Scientist: What is the target, and which part of it does the binder face? These are the two chains.
Target, a DUF2147 domain-containing protein from Hymenobacter, possibly one domain of it: MPAPLGVWADAQGETQVEFYYCGEQLCGRIVGLKEPKDENGRPRQDVHNPDPQRRAQPCLGLVVLQHLRYNPAEGRWDEGEIYDPENGRTYSCYVRQLAADRLEVKGYIGFALVGRAQVWTRVR
Starting binder, a nanobody: QVQLQESGGGLVQAGGSLRLSCAASGGTSSIYVMAWFRQAPGKAREFAAGIDVVDGSTDYEDSVKGRFTISRDNAKNTMYLQMNSLKPEDTAVYYCAADTYEDLDGPGDLDDFGYWGKGTQVTVSS

Colleague: The site mixes strands and loops. Arg76, Arg96, Arg102, Lys106 and Arg116 make much of it basic, while Glu74 and Glu104 add acidic spots. Phe111, Leu113 and Val114 form a greasy loop beside them. In the starting model, the nanobody's Asp52 and Asp55 form salt bridges with target Arg96, and its Asp99 pairs with target Arg116. Binder residues are counted straight along the chain, not in an antibody scheme. Structures and affinity changes here are all computed predictions; none is a laboratory measurement.

Scientist: The first variant carries two CDR3 mutations, L104N and F113L. How does it compare with the parent sequence?

Colleague: It is expected to enhance affinity, so it becomes the new parent sequence. Leu104 rests against the target's Ala117 and Gln118. Asn104 instead hydrogen-bonds through its side chain to the backbone of Ala117, and through its own backbone to Gln12 and Gln118, while also touching Arg116. At 113, leucine keeps phenylalanine's contact with Val114. A polar side chain probably suits the polar surroundings of 104 better than leucine does, but the two mutations come together, so neither can be credited alone.

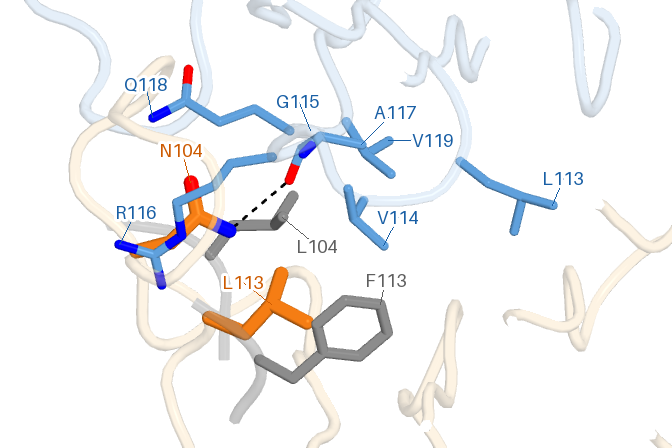
L104N and F113L, with the old side chains in gray, the new ones in orange and target residues, including Val114, Arg116, Ala117 and Gln118, in blue. In every panel, a dashed line is a polar contact in that particular model; only those that persist from model to model count as bonds in the text.

Scientist: Moving to CDR2, what about G50H with D52N?

Colleague: This pair is expected to reduce affinity by a large margin, and the parent sequence stays. In the parent, Gly50 only grazes the target's Leu113, whereas Asp52 forms a salt bridge with Arg96. The variant yields no reliable bound model, so its new contacts can't be read. One likely factor is that asparagine has no charge to pair with Arg96, though histidine at 50 could also be to blame.

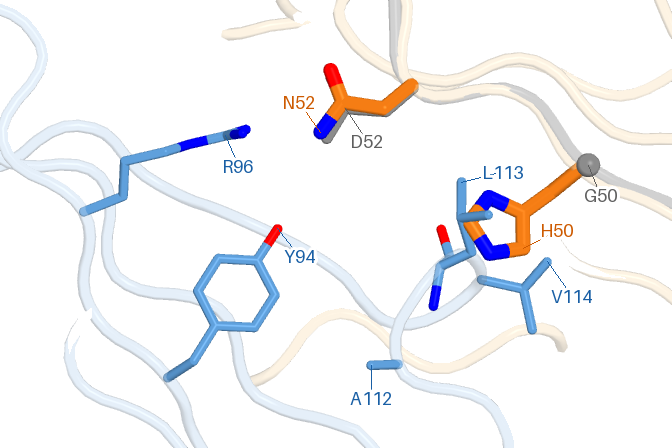
G50H and D52N, with the variant laid onto the earlier design's pose, near target residues Arg96, Leu113 and Val114.

Scientist: And a single mutation in CDR1, Y32K?

Colleague: A large loss: Y32K is expected to reduce affinity strongly, and the parent sequence is kept. Tyr32 lies against the target's Arg116 and Ala117, and its side chain hydrogen-bonds to the backbone of Ala117. With lysine, the prediction no longer settles on a trustworthy pose. The plausible reason is charge, since lysine puts a positive group where the target is already basic, with Arg116 in contact and Lys106 close by.

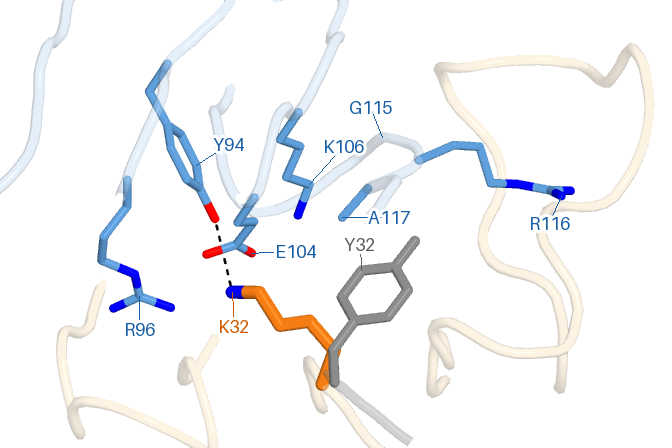
Y32K, shown with target residues including Lys106, Gly115, Arg116 and Ala117.

Scientist: Suppose Y32K is paired with P107D, in CDR3. Does the result differ?

Colleague: No, this variant too is expected to reduce affinity greatly, and the parent sequence remains. Pro107 sits against the target's Tyr91 and Gly107, and Tyr32 has the contacts already described. Again there is no dependable pose to inspect. The charge problem inferred for Lys32 would be enough to account for the loss, so the variant says little about P107D itself.

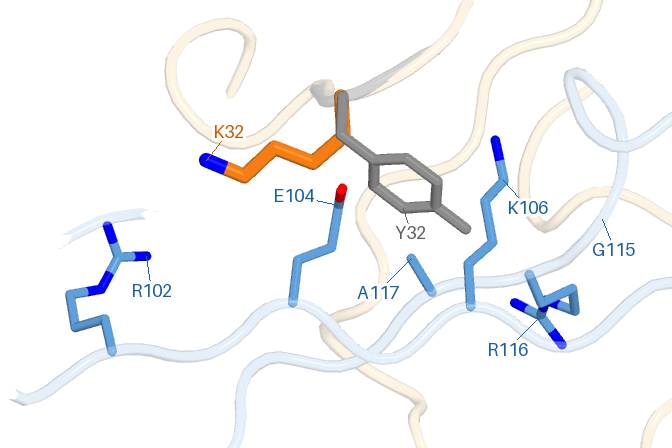
Y32K from the paired variant, laid onto the earlier design's pose, near target residues Glu104, Lys106, Arg116 and Ala117.

Scientist: What does L110Y do, further along CDR3?

Colleague: It is expected to enhance affinity, and it is carried forward into the parent sequence. The local contact looks much the same, with both leucine and tyrosine resting on the target's Val114. Elsewhere, the binder's Asp105 gains a salt bridge with Arg116. Tyrosine's larger aromatic surface may help, but the contacts at 110 don't clearly explain the gain.

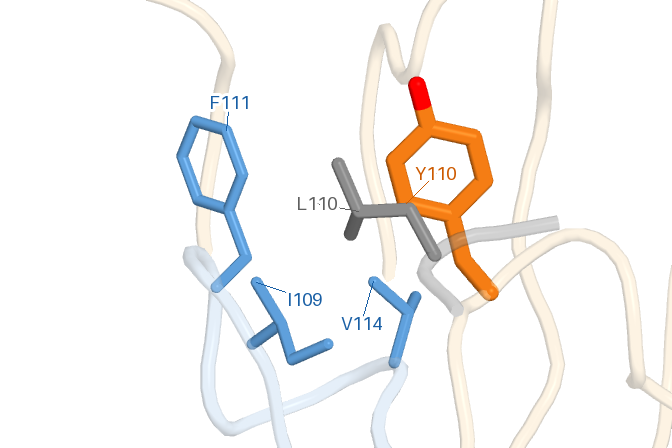
L110Y, drawn with target residues Ile109, Phe111 and Val114.

Scientist: Position 104 now holds asparagine. How does N104T fare?

Colleague: Affinity is expected to stay about the same, so the parent sequence is unchanged. Both side chains touch Arg116 and hydrogen-bond to the backbone of Ala117, and threonine also rests on Ala117 itself. Nearby, Asp105 loses its salt bridge with Arg116 but gains a backbone hydrogen bond to Gln118. The likely reading is that a small side chain able to hydrogen-bond is enough here.

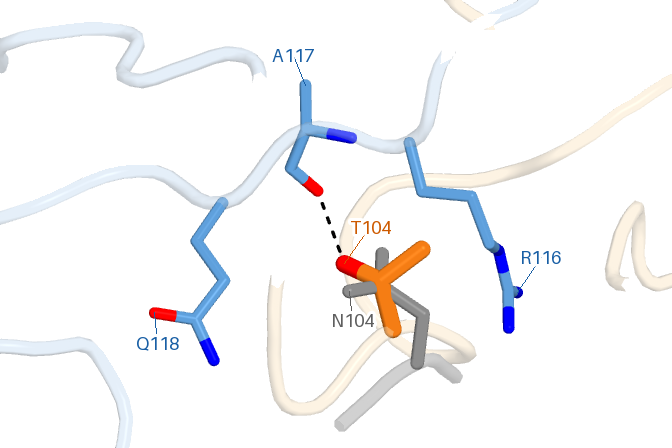
N104T, shown beside target residues Arg116, Ala117 and Gln118.

Scientist: What about Y101P, in the same loop?

Colleague: Y101P is expected to reduce affinity by a wide margin, leaving the parent sequence in place. Tyr101 touches Leu98, Glu104, Ala117, Gln118 and Val119 on the target, and it hydrogen-bonds to Glu104. The proline variant gives no pose worth trusting. Proline has neither the aromatic ring nor the hydroxyl, which probably costs both kinds of contact.

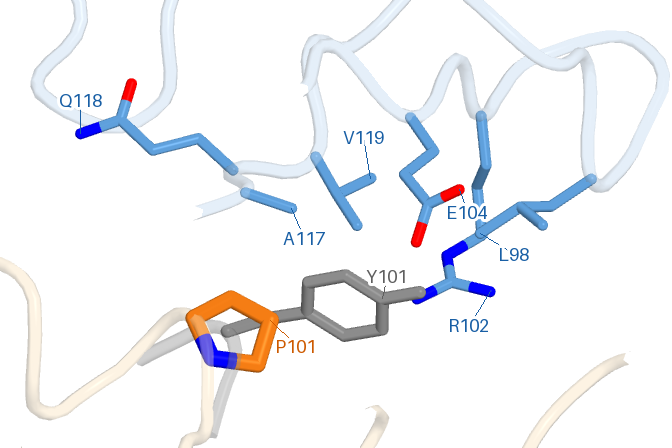
Y101P, laid onto the earlier design's pose, near target residues Leu98, Glu104, Ala117 and Val119.

Scientist: Now a pair across two loops: D55N in CDR2 and P107E in CDR3.

Colleague: This one is expected to enhance affinity by a large margin, and both mutations enter the parent sequence. Asp55 has a salt bridge with Arg96 but sits close to Glu74, which carries the same negative charge. Asn55 gives up the salt bridge and hydrogen-bonds to Glu74, both to its backbone and to its side chain. Glu107, by contrast, holds no steady contact, where Pro107 touched Tyr91 and Gly107. The whole pose also shifts: Tyr32 now reaches Lys106 and the backbone of Gly115, and Phe47 reaches Leu113. Easing the repulsion at Glu74 is a reasonable explanation, but the shift and the second mutation prevent a firm assignment.

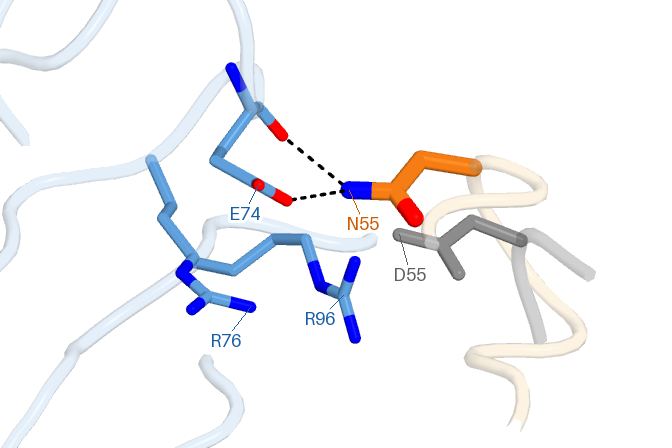
D55N, shown with target residues Glu74, Arg76 and Arg96.

Scientist: Tyr101 again, but with a gentler swap: Y101F together with L113V.

Colleague: The pair is expected to reduce affinity greatly, so the parent sequence holds. Phe101 still lies against Leu98, Glu104 and Val119, but the hydrogen bond to Glu104 is gone. Residue 113 makes only light contact either way. Hydrogen bonds made elsewhere by Tyr32, Asp105 and Asp109 also disappear. Losing the hydroxyl opposite Glu104 is a likely contributor, although L113V was never separated from it.

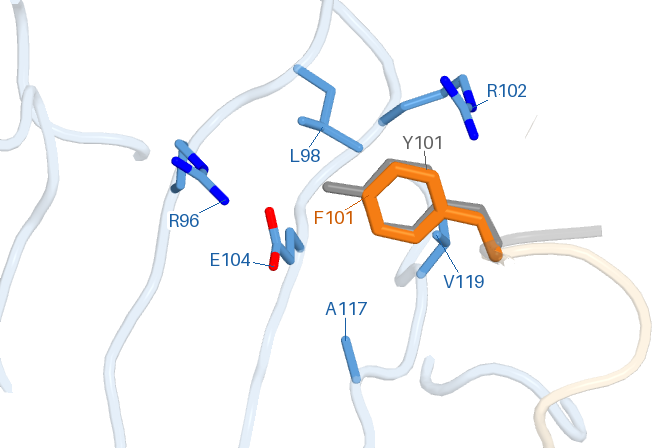
Y101F, drawn with target residues including Leu98, Glu104 and Val119.

Scientist: How about D52N with Y110L?

Colleague: Here too the predictions show a steep drop: the variant is expected to reduce affinity, and the parent sequence stays. Asp52 forms salt bridges with Arg76 and Arg96, despite sitting near Glu74. Asn52 has only faint contacts there. Tyr110 touches Tyr91, Gly107, Tyr108 and Ile109 and shares a backbone-to-backbone hydrogen bond with Ile109; Leu110 keeps only the contacts with Tyr91 and Ile109. The missing charge at 52 probably matters, but the smaller side chain at 110 may share the blame.

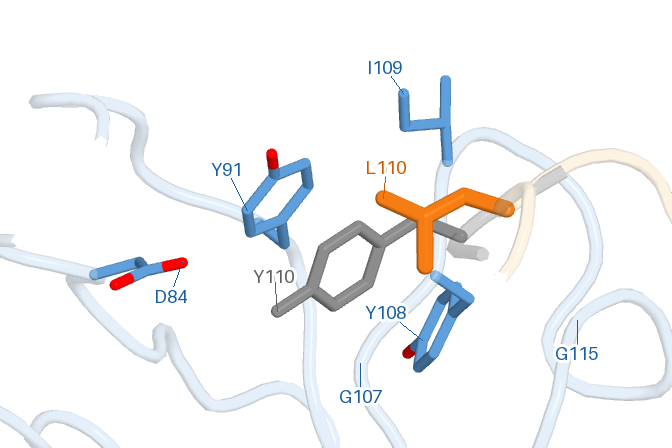
Y110L, shown with target residues including Tyr91, Gly107, Tyr108 and Ile109.

Scientist: And Y110H by itself?

Colleague: No clear change in affinity is expected, and the parent sequence is kept. His110 retains all of tyrosine's contacts, including the backbone pairing with Ile109, and its side chain adds a hydrogen bond to the backbone of Gly107. Tyr32, however, loses its contact with Lys106. Histidine is also a flat aromatic ring, which may be why it substitutes so evenly.

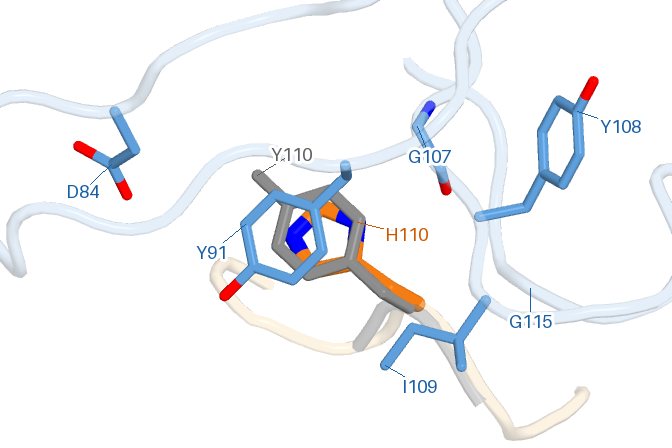
Y110H, drawn with target residues including Tyr91, Gly107, Tyr108 and Ile109.

Scientist: Then Y110I, combined with G114H at the end of CDR3?

Colleague: That variant is expected to reduce affinity, and the parent sequence is retained. Ile110 still touches Tyr91, Gly107, Tyr108 and Ile109, and adds Arg116, but the backbone hydrogen bond with Ile109 is no longer seen. Gly114 merely brushes Arg116, whereas His114 lies against it. Meanwhile Asp99 loses its salt bridge with that same arginine. That lost charge pairing may underlie the drop, though which mutation causes it is unclear.

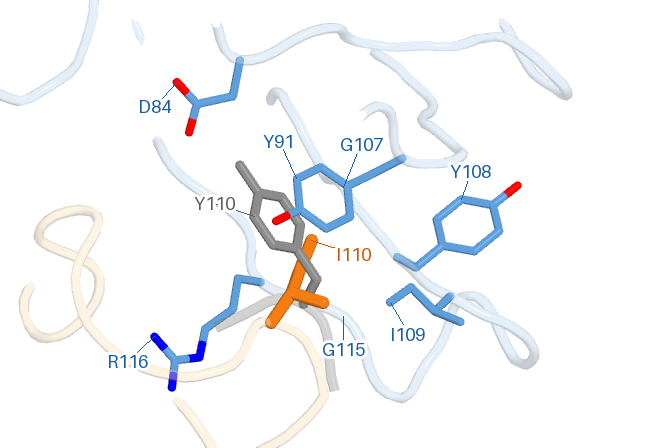
Y110I, shown with target residues including Tyr91, Tyr108, Ile109 and Arg116.

Scientist: What happens with D112R and G114N?

Colleague: They are expected to reduce affinity as a pair, so the parent sequence doesn't change. Asp112 has a backbone-to-backbone hydrogen bond with Gly115. Arg112 lacks it and only skims Val114, Gly115 and Arg116, while Asn114 settles against Arg116. Tyr32 also loses its hydrogen bond to the backbone of Gly115. Placing a positive side chain near Arg116 is probably unfavorable, but G114N remains a possible cause.

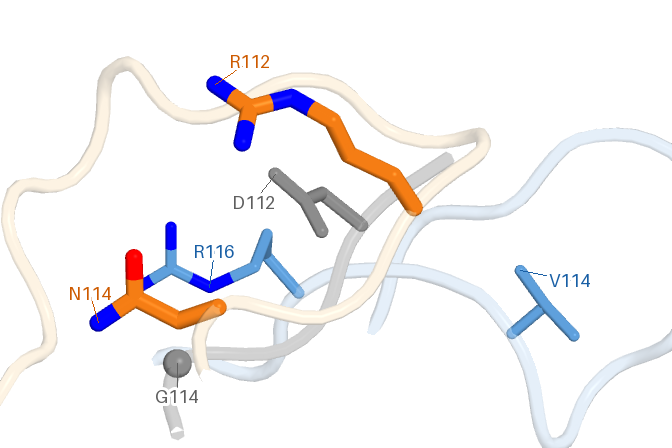
D112R and G114N, drawn with target residues Val114 and Arg116.

Scientist: I51T in CDR2 with G106S in CDR3: does that matter?

Colleague: Hardly; affinity is expected to stay about level, and the parent sequence stands. Residue 51 makes slight contact with Leu113 before and after. Gly106 grazes Gln12 and Gln118, and Ser106 only Gln118. Asp103 loses a backbone hydrogen bond to Arg116, with no evident penalty. Both positions probably sit too far from the main contacts for these modest changes to count.

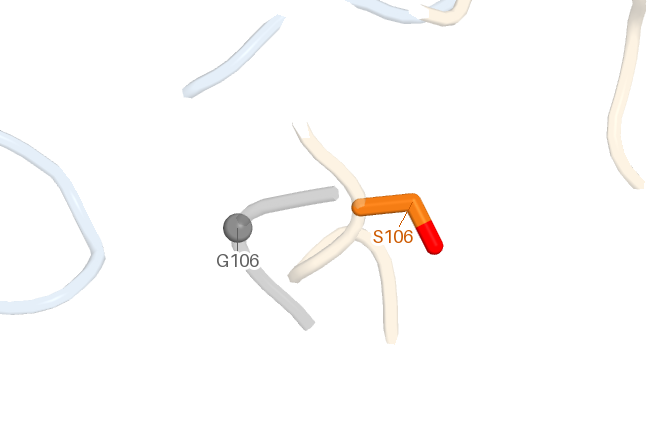
G106S, with the old binder laid onto the new pose and no target residue close enough to be drawn.

Scientist: And D112A, on its own?

Colleague: Affinity is expected to be essentially unchanged, and the parent sequence is kept. Ala112 preserves the backbone-to-backbone hydrogen bond with Gly115, while Asn104 loses its contact with Gln118. Since that bond doesn't involve the side chain, the aspartate's charge is probably dispensable.

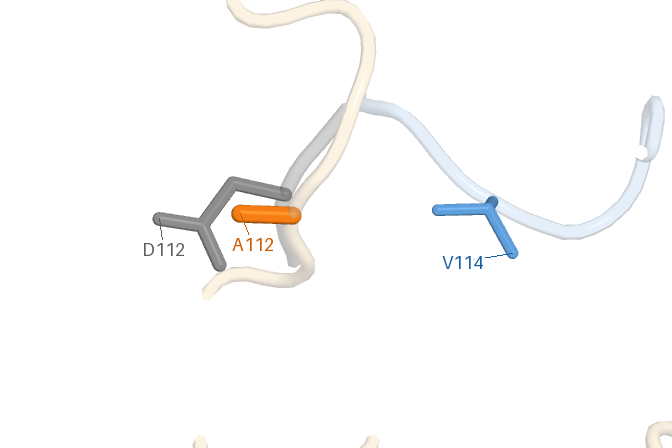
D112A, shown with target residue Val114.

Scientist: So which sequence stands as the overall best?

Colleague: The one carrying L104N, F113L, L110Y, D55N and P107E, which is expected to enhance affinity greatly over the starting binder.
Best design: QVQLQESGGGLVQAGGSLRLSCAASGGTSSIYVMAWFRQAPGKAREFAAGIDVVNGSTDYEDSVKGRFTISRDNAKNTMYLQMNSLKPEDTAVYYCAADTYEDNDGEGDYDDLGYWGKGTQVTVSS

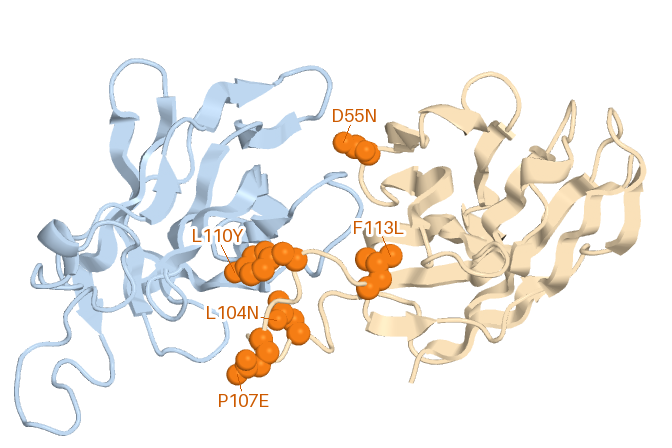
The whole final complex, with the target in pale blue, the binder in pale orange and the side chains that differ from the start as orange spheres.

Scientist: What does this target want from a binder?

Colleague: The predictions favor an aromatic, hydrogen-bonding side chain at two positions. Tyr32 serves the Lys106 to Ala117 region, where lysine should be avoided. Tyr101 covers Leu98 and Val119 while bonding to Glu104; proline fails there, and phenylalanine fails in company with L113V.

Charge needs placing with care. Asp52 faces Arg76 and Arg96, and both variants that neutralize it lose heavily, though never with that mutation alone. Asp99 pairs with Arg116 but is itself untested. At 55, close to Glu74, neutral asparagine looks better than aspartate, with the caveat that P107E came alongside.

At 104, a small polar residue works, asparagine or threonine alike. At 110, tyrosine improves on leucine and histidine matches it; isoleucine appears only in a losing pair. Position 112 tolerates alanine, but arginine there is doubtful. Gly114 is best left alone for now, since both larger replacements came in weaker variants, each with a partner mutation. In short, the predictions favor aromatics that can hydrogen-bond, acids facing the arginines, and no added positive charge near Lys106 and Arg116.